# Substitutions in a minibinder against a DUF433 domain-containing protein

Target, a DUF433 domain-containing protein: MTFPRITIDPEVMGGAPCVRQSRVPVATLLAMMAEGMSVTDILTDLPFLDEEDLAEVLNFAADAVRDRAAR

Starting binder: SLKEMAEEIKKKIDERMKEVEEVAKSSLSKEEKKAAVHALLRAVAAILQEAGDYFDKASTPEEKEYSRQIDKKLLKLQDMLVELKREINQ

Predicted complex (target, then binder):
Amino acid sequence: MTFPRITIDPEVMGGAPCVRQSRVPVATLLAMMAEGMSVTDILTDLPFLDEEDLAEVLNFAADAVRDRAAR
Amino acid sequence: SLKEMAEEIKKKIDERMKEVEEVAKSSLSKEEKKAAVHALLRAVAAILQEAGDYFDKASTPEEKEYSRQIDKKLLKLQDMLVELKREINQ
């Protein structure tokens, strides 16, 4: 599976999955959503991201959970 | 200078880490701790923007090493926030 908006680069955030060439980890965005931050709140704080980035973060997380369950 | 910028970013991260520890040890209510986590996540967002600005300017190996140091601290702060959220929800 591929997630074109997710970058995994050992030189960026220790290889943690991040959104595109930003240095925003997927895990940080998931934490914001879990805390109840709206899409609007998140994009206000991180204006270089867009709604499609956030959607792909959720799809990436869903894929990771599915792989873990399949083990 | 870029070195001073990197040091300021690291200091901001260290201060947020101390705040996470203080919230975790506090007698704040569950709702107050959740509000603190919300505020800390917004602070992390601001620091992520500053770290990105630093990364865009860093060109020498030494300057890029400061970026890796910043990344390491941010990852630790994120782990501390995840753990705090777990503790709040128990």
């Amino acid at each position: 599976m591929t997630f074109p908006r997710i970058t995994i680069d050992p030189e960026v955030m220790g290889g943690a999955p991040c959104v595109r060439q930003s240095r925003v980890p997927v895990a940080t965005l998931l934490a914001m959503m879990a805390e109840g931050m709206s899409v609007t709140d998140i994009l206000t704080d991180l204006p270089f991201l867009d709604e499609e980035d956030l959607a792909e973060v959720l799809n990436f997380a869903a894929d990771a959970v599915r792989d873990r369950a399949a083990r | 200078s870029l070195k001073e910028m990197a040091e300021e970013i690291k200091k901001k991260i260290d201060e947020r880490m101390k705040e996470v520890e203080e919230v975790a040890k506090s007698s704040l209510s569950k709702e107050e701790k959740k509000a603190a986590v919300h505020a800390l996540l917004r602070a992390v967002a601001a620091i992520l923007q500053e770290a990105g600005d630093y990364f865009d300017k860093a060109s020498t190996p030494e300057e890029k090493e400061y970026s890796r140091q910043i990344d390491k601290k941010l990852l630790k702060l994120q782990d501390m926030l995840v753990e705090l959220k777990r503790e709040i929800n128990q």

All structures and binding effects described here came from computation, not measurement.

## A51->G + L75->F + Q78->D

Binder A51, in helix 2, had no steady contact. In helix 3, L75 packed against target M13, while Q78 touched A27 and T28 and hydrogen-bonded to T28's side chain and backbone. The mutant was predicted to bind worse than the starting design, which remained the running best. F75 additionally reached target A16, but the shorter D78 kept only a hydrogen bond to T28. Lost packing or a glycine-loosened helix may have contributed.

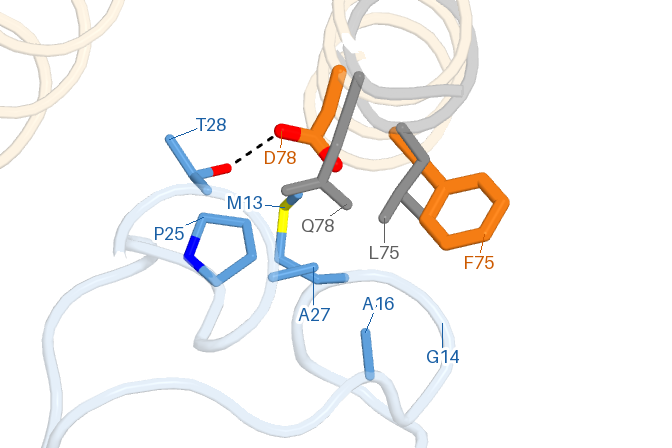
Q78->D and L75->F near target M13, A16, A27 and T28, with old side chains gray, new ones orange and target residues blue. The close-ups each come from a single predicted structure, whose polar contacts are dashed; a bond that most other predictions lack is treated as absent in the text.

## F55->Y

Binder F55, in helix 2, lay against target R23. Tyrosine was predicted to be neutral and was not kept. Its ring packed on the same arginine, and the hydroxyl found no partner on the target.

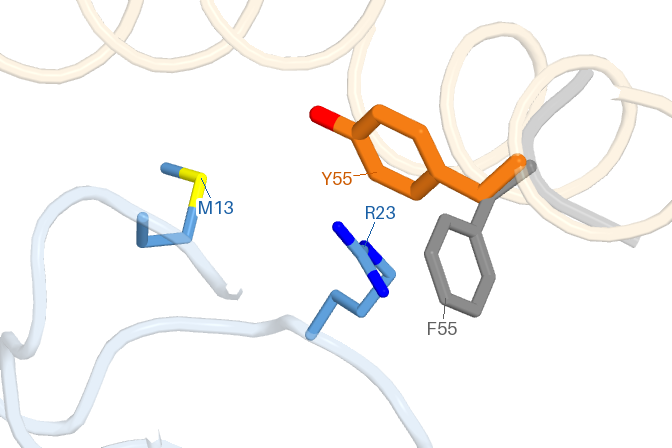
F55->Y beside target M13 and R23.

## D71->N

In helix 3, binder D71 formed a salt bridge with target R23, packed against M13 and hydrogen-bonded to the M13 backbone. Asparagine was predicted to weaken binding greatly and was discarded. No reliable bound arrangement emerged. Because the two side chains are similar in size, the missing negative charge was the likely cause.

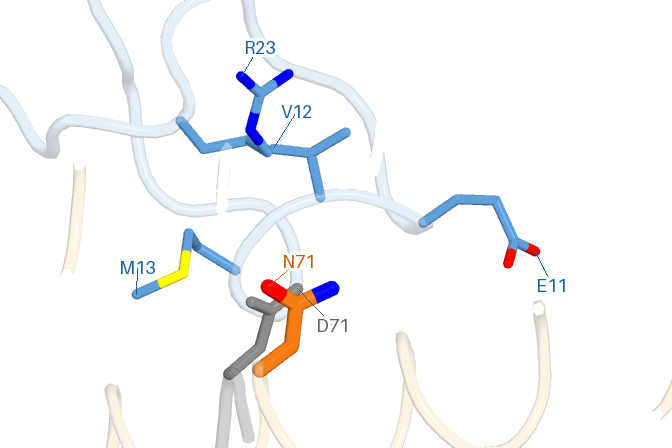
D71->N with target E11, V12, M13 and R23.

## A45->E + Q49->N + A51->E

Along binder helix 2, A45 touched target L46, Q49 touched target F48, and A51 had no lasting partner. This mutant was predicted to bind far worse and was dropped. The complex could not be modelled with confidence. A glutamate crowded against hydrophobic L46 and near acidic target D45 was a plausible cause, though it was never tested alone.

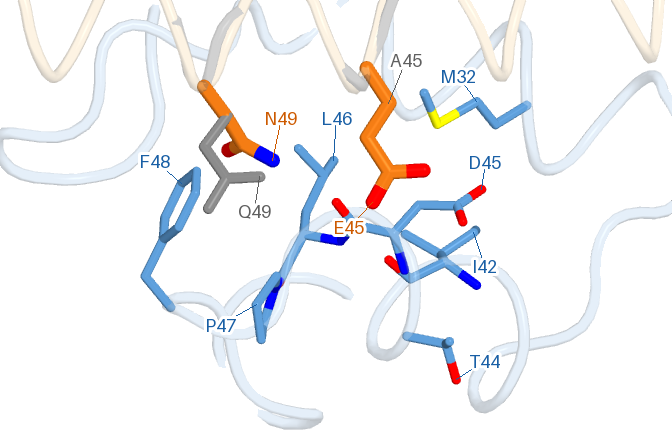
A45->E and Q49->N laid onto the earlier design's pose, near target D45, L46 and F48.

## L75->I

Binder L75 rested on target M13. Isoleucine was predicted to leave binding about the same, so leucine stayed. I75 still touched M13, but the binder shifted, trading contacts with target A31, E35 and M37 for others with D45 and F48. The exchange apparently balanced out.

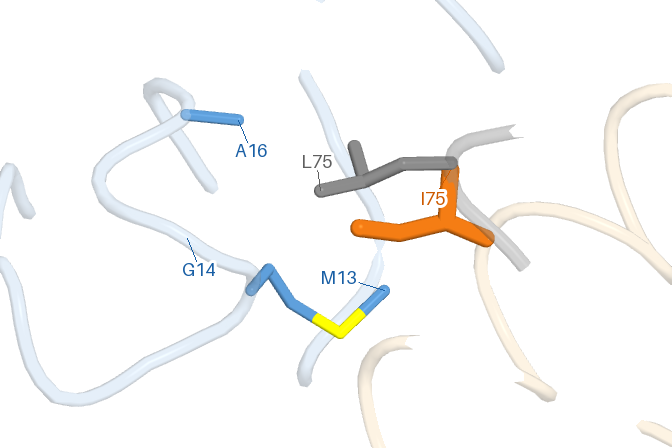
L75->I beside target M13, G14 and A16.

## F55->Q + D71->Q + K85->R

Binder F55 and D71 both engaged target R23, D71 also held M13, and K85 in helix 3 paired with target E35. Together the substitutions were predicted to be deleterious and were not adopted. Q55 hydrogen-bonded to R23, and R85 kept the E35 salt bridge while adding packing. Q71 retained the M13 contacts but could not form a salt bridge, again suggesting that charge mattered here, although the other substitutions confounded the comparison.

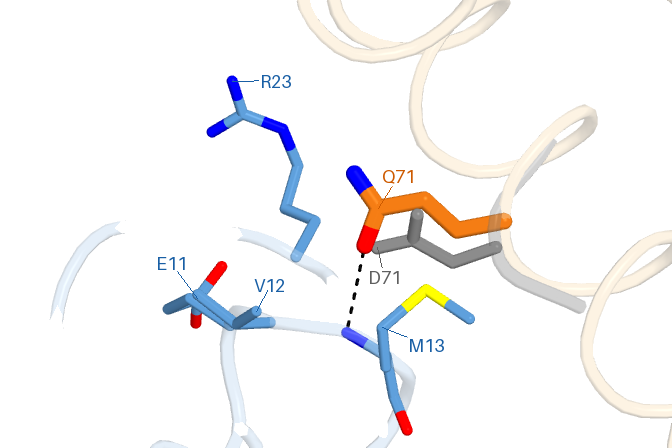
D71->Q with target E11, V12, M13 and R23.

## V37->I

Binder V37, in helix 2, packed against target E35. No real change in binding was predicted for isoleucine, and valine stayed. I37 touched the same glutamate, and binder K85 gained contacts with target A34 and E35, evidently to little effect.

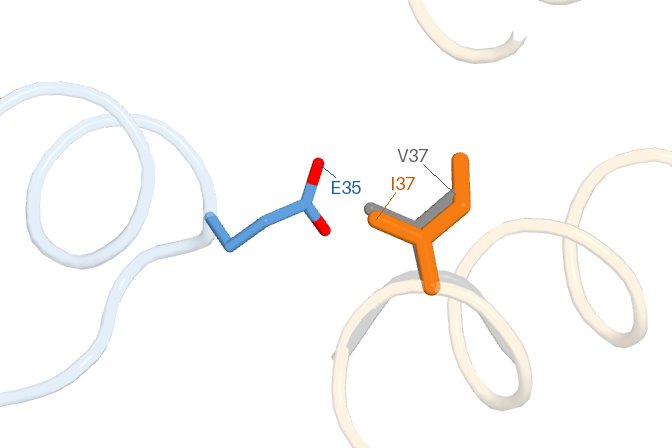
V37->I beside target E35.

## D71->S

Binder D71 linked target R23 with the M13 backbone. With serine, the mutant was predicted to bind much worse and was set aside. It had no dependable placement on the target. Serine, like asparagine and glutamine, lacks the charge to pair with R23, and it may also have been too short to reach M13.

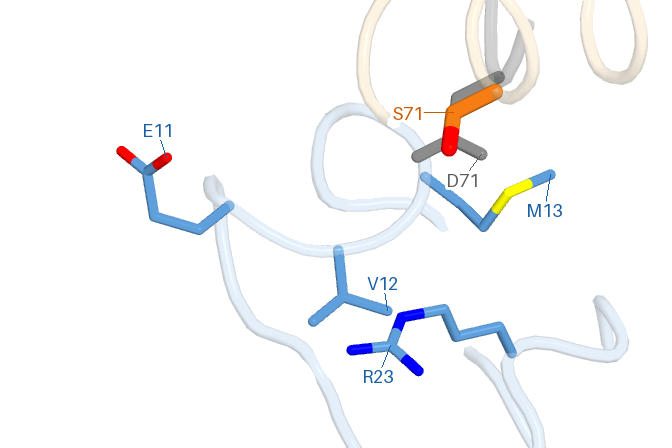
D71->S with target E11, V12, M13 and R23.

## R68->F

Binder R68, in helix 3, made a salt bridge with target E11. Phenylalanine was predicted to be neutral, leaving the running best unchanged. F68 had no steady contact, so this bridge seemed dispensable, perhaps because exposed ion pairs gain little over being solvated.

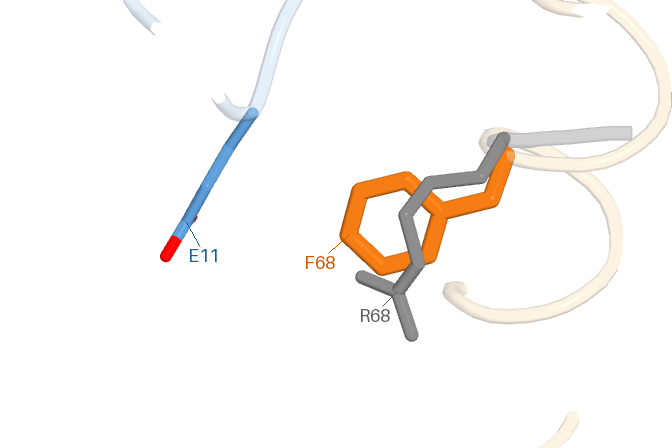
R68->F near target E11.

## L48->V + A51->L + F55->M

In helix 2, binder L48 packed on target V24 and P25, A51 made no steady contact, and F55 lay on R23. The combination was predicted to weaken binding and was dropped. The binder shifted, with V48 meeting target S22, L51 reaching R23 and M55 only grazing it. The new packing may not have made up for leaving V24 and P25.

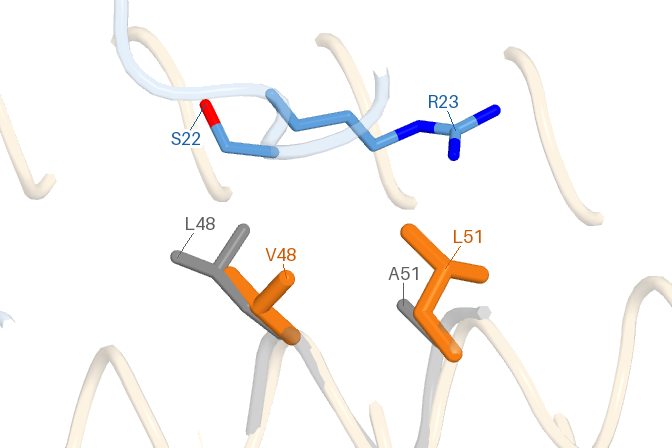
L48->V and A51->L near target S22 and R23, with the old binder laid onto the new pose.

## V37->A + L41->F + L74->M

Binder V37 touched target E35, L41 in helix 2 lay against A31, M32 and E35, and L74 in helix 3 touched M13. The mutant was predicted to bind about as well as the running best and did not replace it. In a shifted pose, A37 lost its contact, F41 met target M32 and D45, and M74 stayed on M13. Binder R42 lost its salt bridge to target D45, so gains and losses may have cancelled.

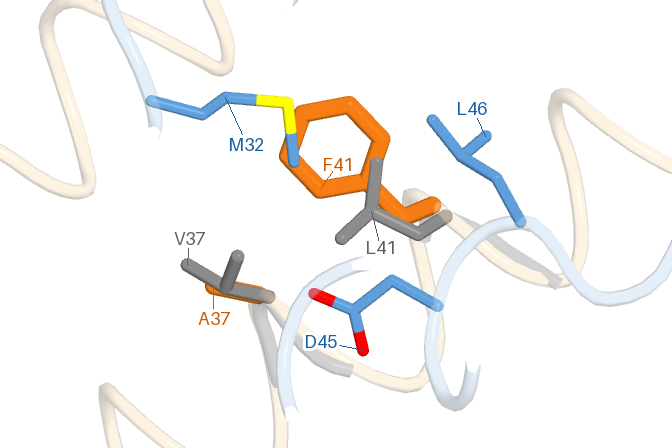
L41->F and V37->A near target M32, D45 and L46, with the old binder laid onto the new pose.

## K85->S

Binder K85 formed a salt bridge with target E35. Serine was predicted to make little difference and was not retained. S85 hydrogen-bonded to E35 instead, suggesting that a positive charge was optional here.

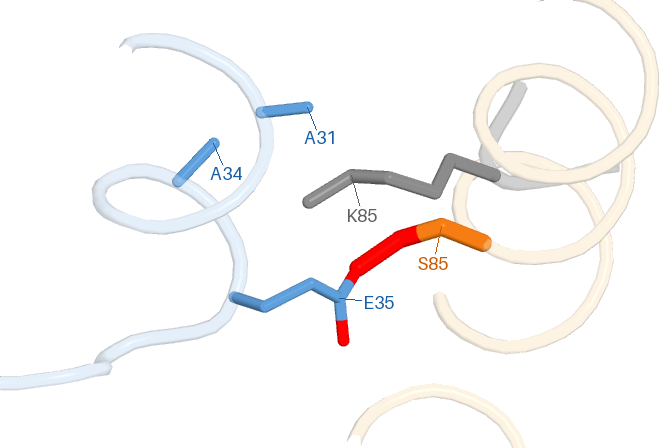
K85->S with target A31, A34 and E35.

## L41->W

Binder L41 sat against A31, M32 and E35 on a target helix. Tryptophan was predicted to strengthen binding greatly, and this mutant became the running best. W41 kept those partners and also reached target T28, although binder H38 lost target M37 and binder L48 lost P25. The broad indole probably covered more of the helix's nonpolar surface than leucine could.

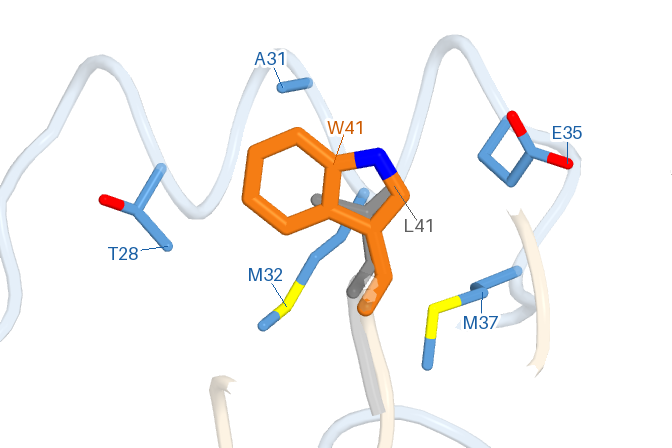
L41->W against target T28, A31, M32, E35 and M37.

## Q49->E

Binder Q49 packed on target F48. On the W41 background, glutamate was predicted to be deleterious and was not kept. E49 still touched F48, so the contacts did not explain the loss. A negative charge near that ring and target D45 may have been unfavorable.

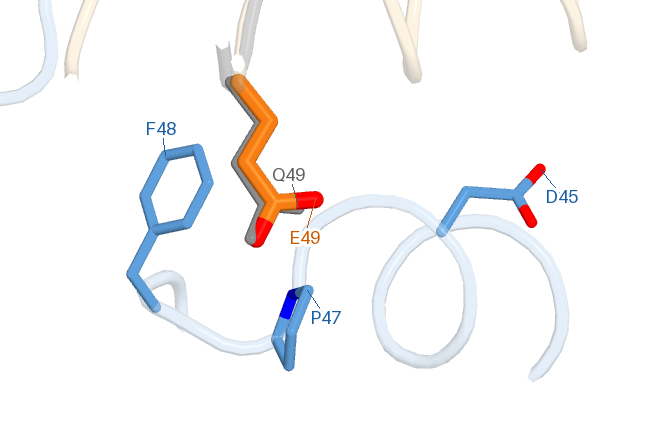
Q49->E near target D45, P47 and F48.

## L75->F

Binder L75 contacted target M13. Phenylalanine, this time alone, was predicted to bind worse, so leucine remained. F75 reached target P25 as well, but binder S67, R68 and L74 lost their contacts with target R23, E11 and M13, respectively. The ring may have been too bulky for a site that tolerated isoleucine.

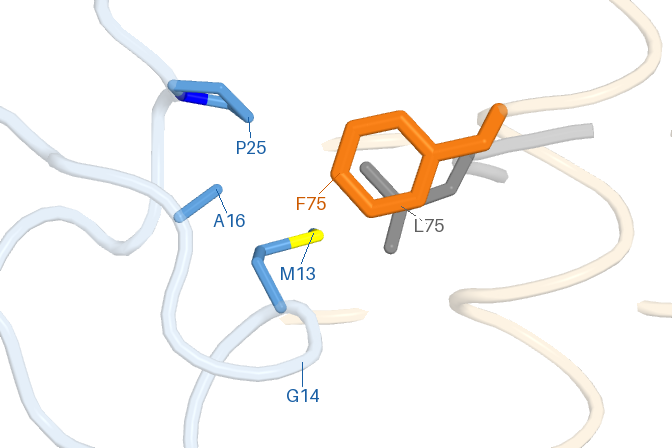
L75->F with target M13, G14, A16 and P25.

## F55->Q + S67->G + L74->F

Binder F55 packed on target R23, S67 in helix 3 hydrogen-bonded to it, and L74 touched M13. The set was predicted to be neutral and was not carried forward. Q55 stayed on R23, G67 lost the hydrogen bond, and F74 touched both M13 and P25. Extra packing may have offset the lost bond.

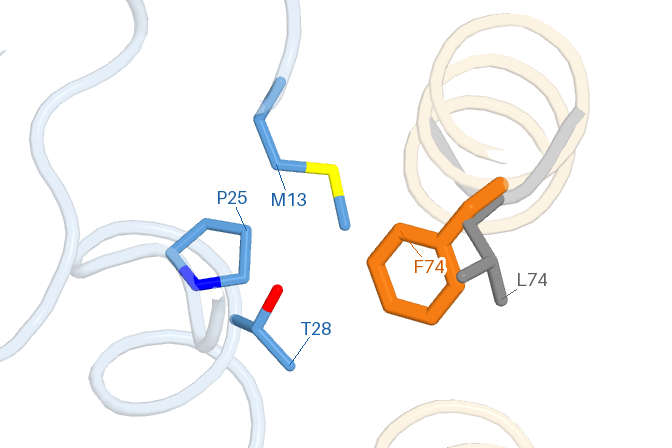
L74->F with target M13, P25 and T28.

## Q78->S

In the running best, binder Q78 packed against target T28 and hydrogen-bonded to it. Predicted binding was essentially unchanged with serine, and glutamine stayed. S78 scarcely reached T28, implying that this contact contributed little once W41 was present.

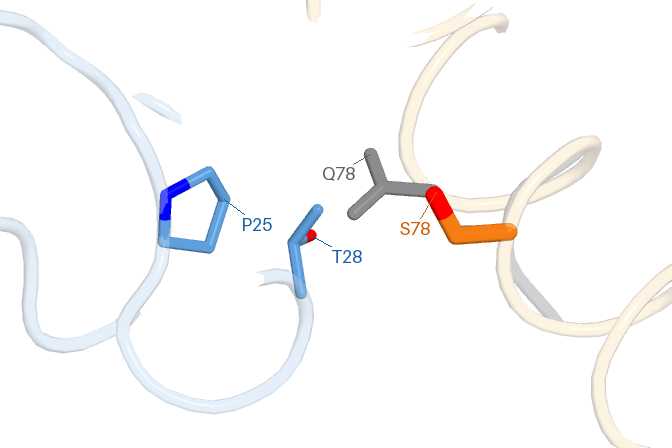
Q78->S near target P25 and T28.

## A39->E

Binder A39, in helix 2, had no steady partner on the target. Glutamate was predicted to be neutral and was not adopted. E39 made no lasting contact either, as expected for a position outside the interface.

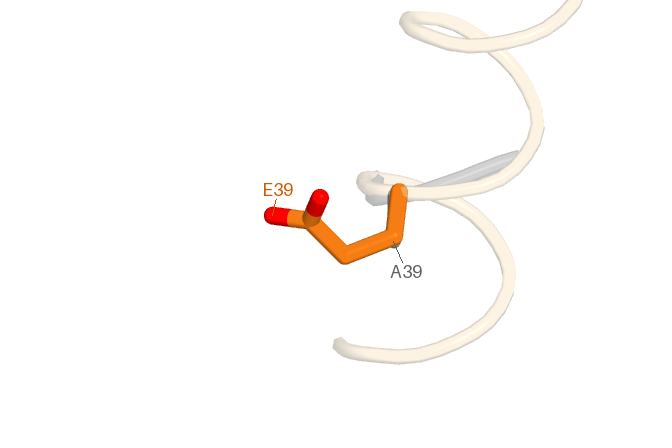
A39->E, with no target residue close enough to be drawn.

## L48->N + Q49->E + F55->H

Binder L48 touched target V24, Q49 touched target F48, and F55 touched R23. This mutant was predicted to bind far better and became the running best. The binder shifted, and N48 hydrogen-bonded to the backbone of target S22 and R23 while packing on R23. H55 stayed on R23, and E49 lost steady contact. Binder H38 gained target D41 and D45, whereas W41 left A31 and E35 and S67 lost its bond to R23.

An amide satisfying exposed loop backbone was a plausible source of the gain, but N48 was never isolated. E49, unfavorable alone, may have been tolerated because it no longer pressed on F48.

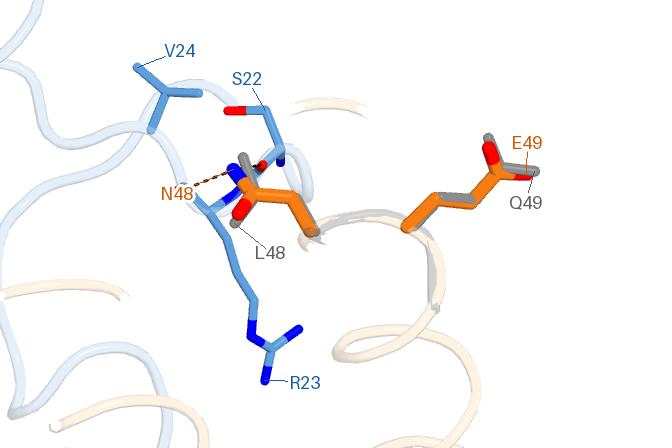
L48->N and Q49->E near target S22, R23 and V24, with the old binder laid onto the new pose.

## What the predictions favored for this target

The best design overall carried L41->W + L48->N + Q49->E + F55->H. It had a confidently modelled interface and was predicted to bind far better than the start.

Final binder: SLKEMAEEIKKKIDERMKEVEEVAKSSLSKEEKKAAVHALWRAVAAINEEAGDYHDKASTPEEKEYSRQIDKKLLKLQDMLVELKREINQ

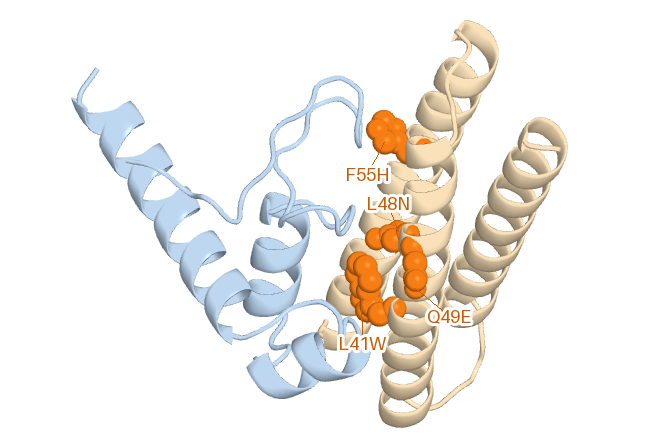
The final complex, with the target pale blue, the binder pale orange and side chains that differ from the start as orange spheres.

The predictions most clearly favored tryptophan at binder position 41, finally lying across target T28, M32, M37 and D45, and aspartate at 71, joining target R23 to the M13 backbone. N48 bonded to the S22 and R23 backbone and H55 packed on R23, but these were supported only as a set with E49.

Around that core, the modelled interface placed binder L74 and L75 on target M13, H38 and R42 at target D45, and a small A45 against target F48. Binder V82, K85, R86 and N89 lined target A31 and E35. Single substitutions at binder 37, 39, 68, 78 and 85 made little predicted difference, even when they removed a salt bridge.

The predictions argued against an uncharged residue at binder 71, phenylalanine in place of an aliphatic side chain at 75, and glutamate at 49 on its own. Glutamate at 45 was also suspect, though it appeared only in combination.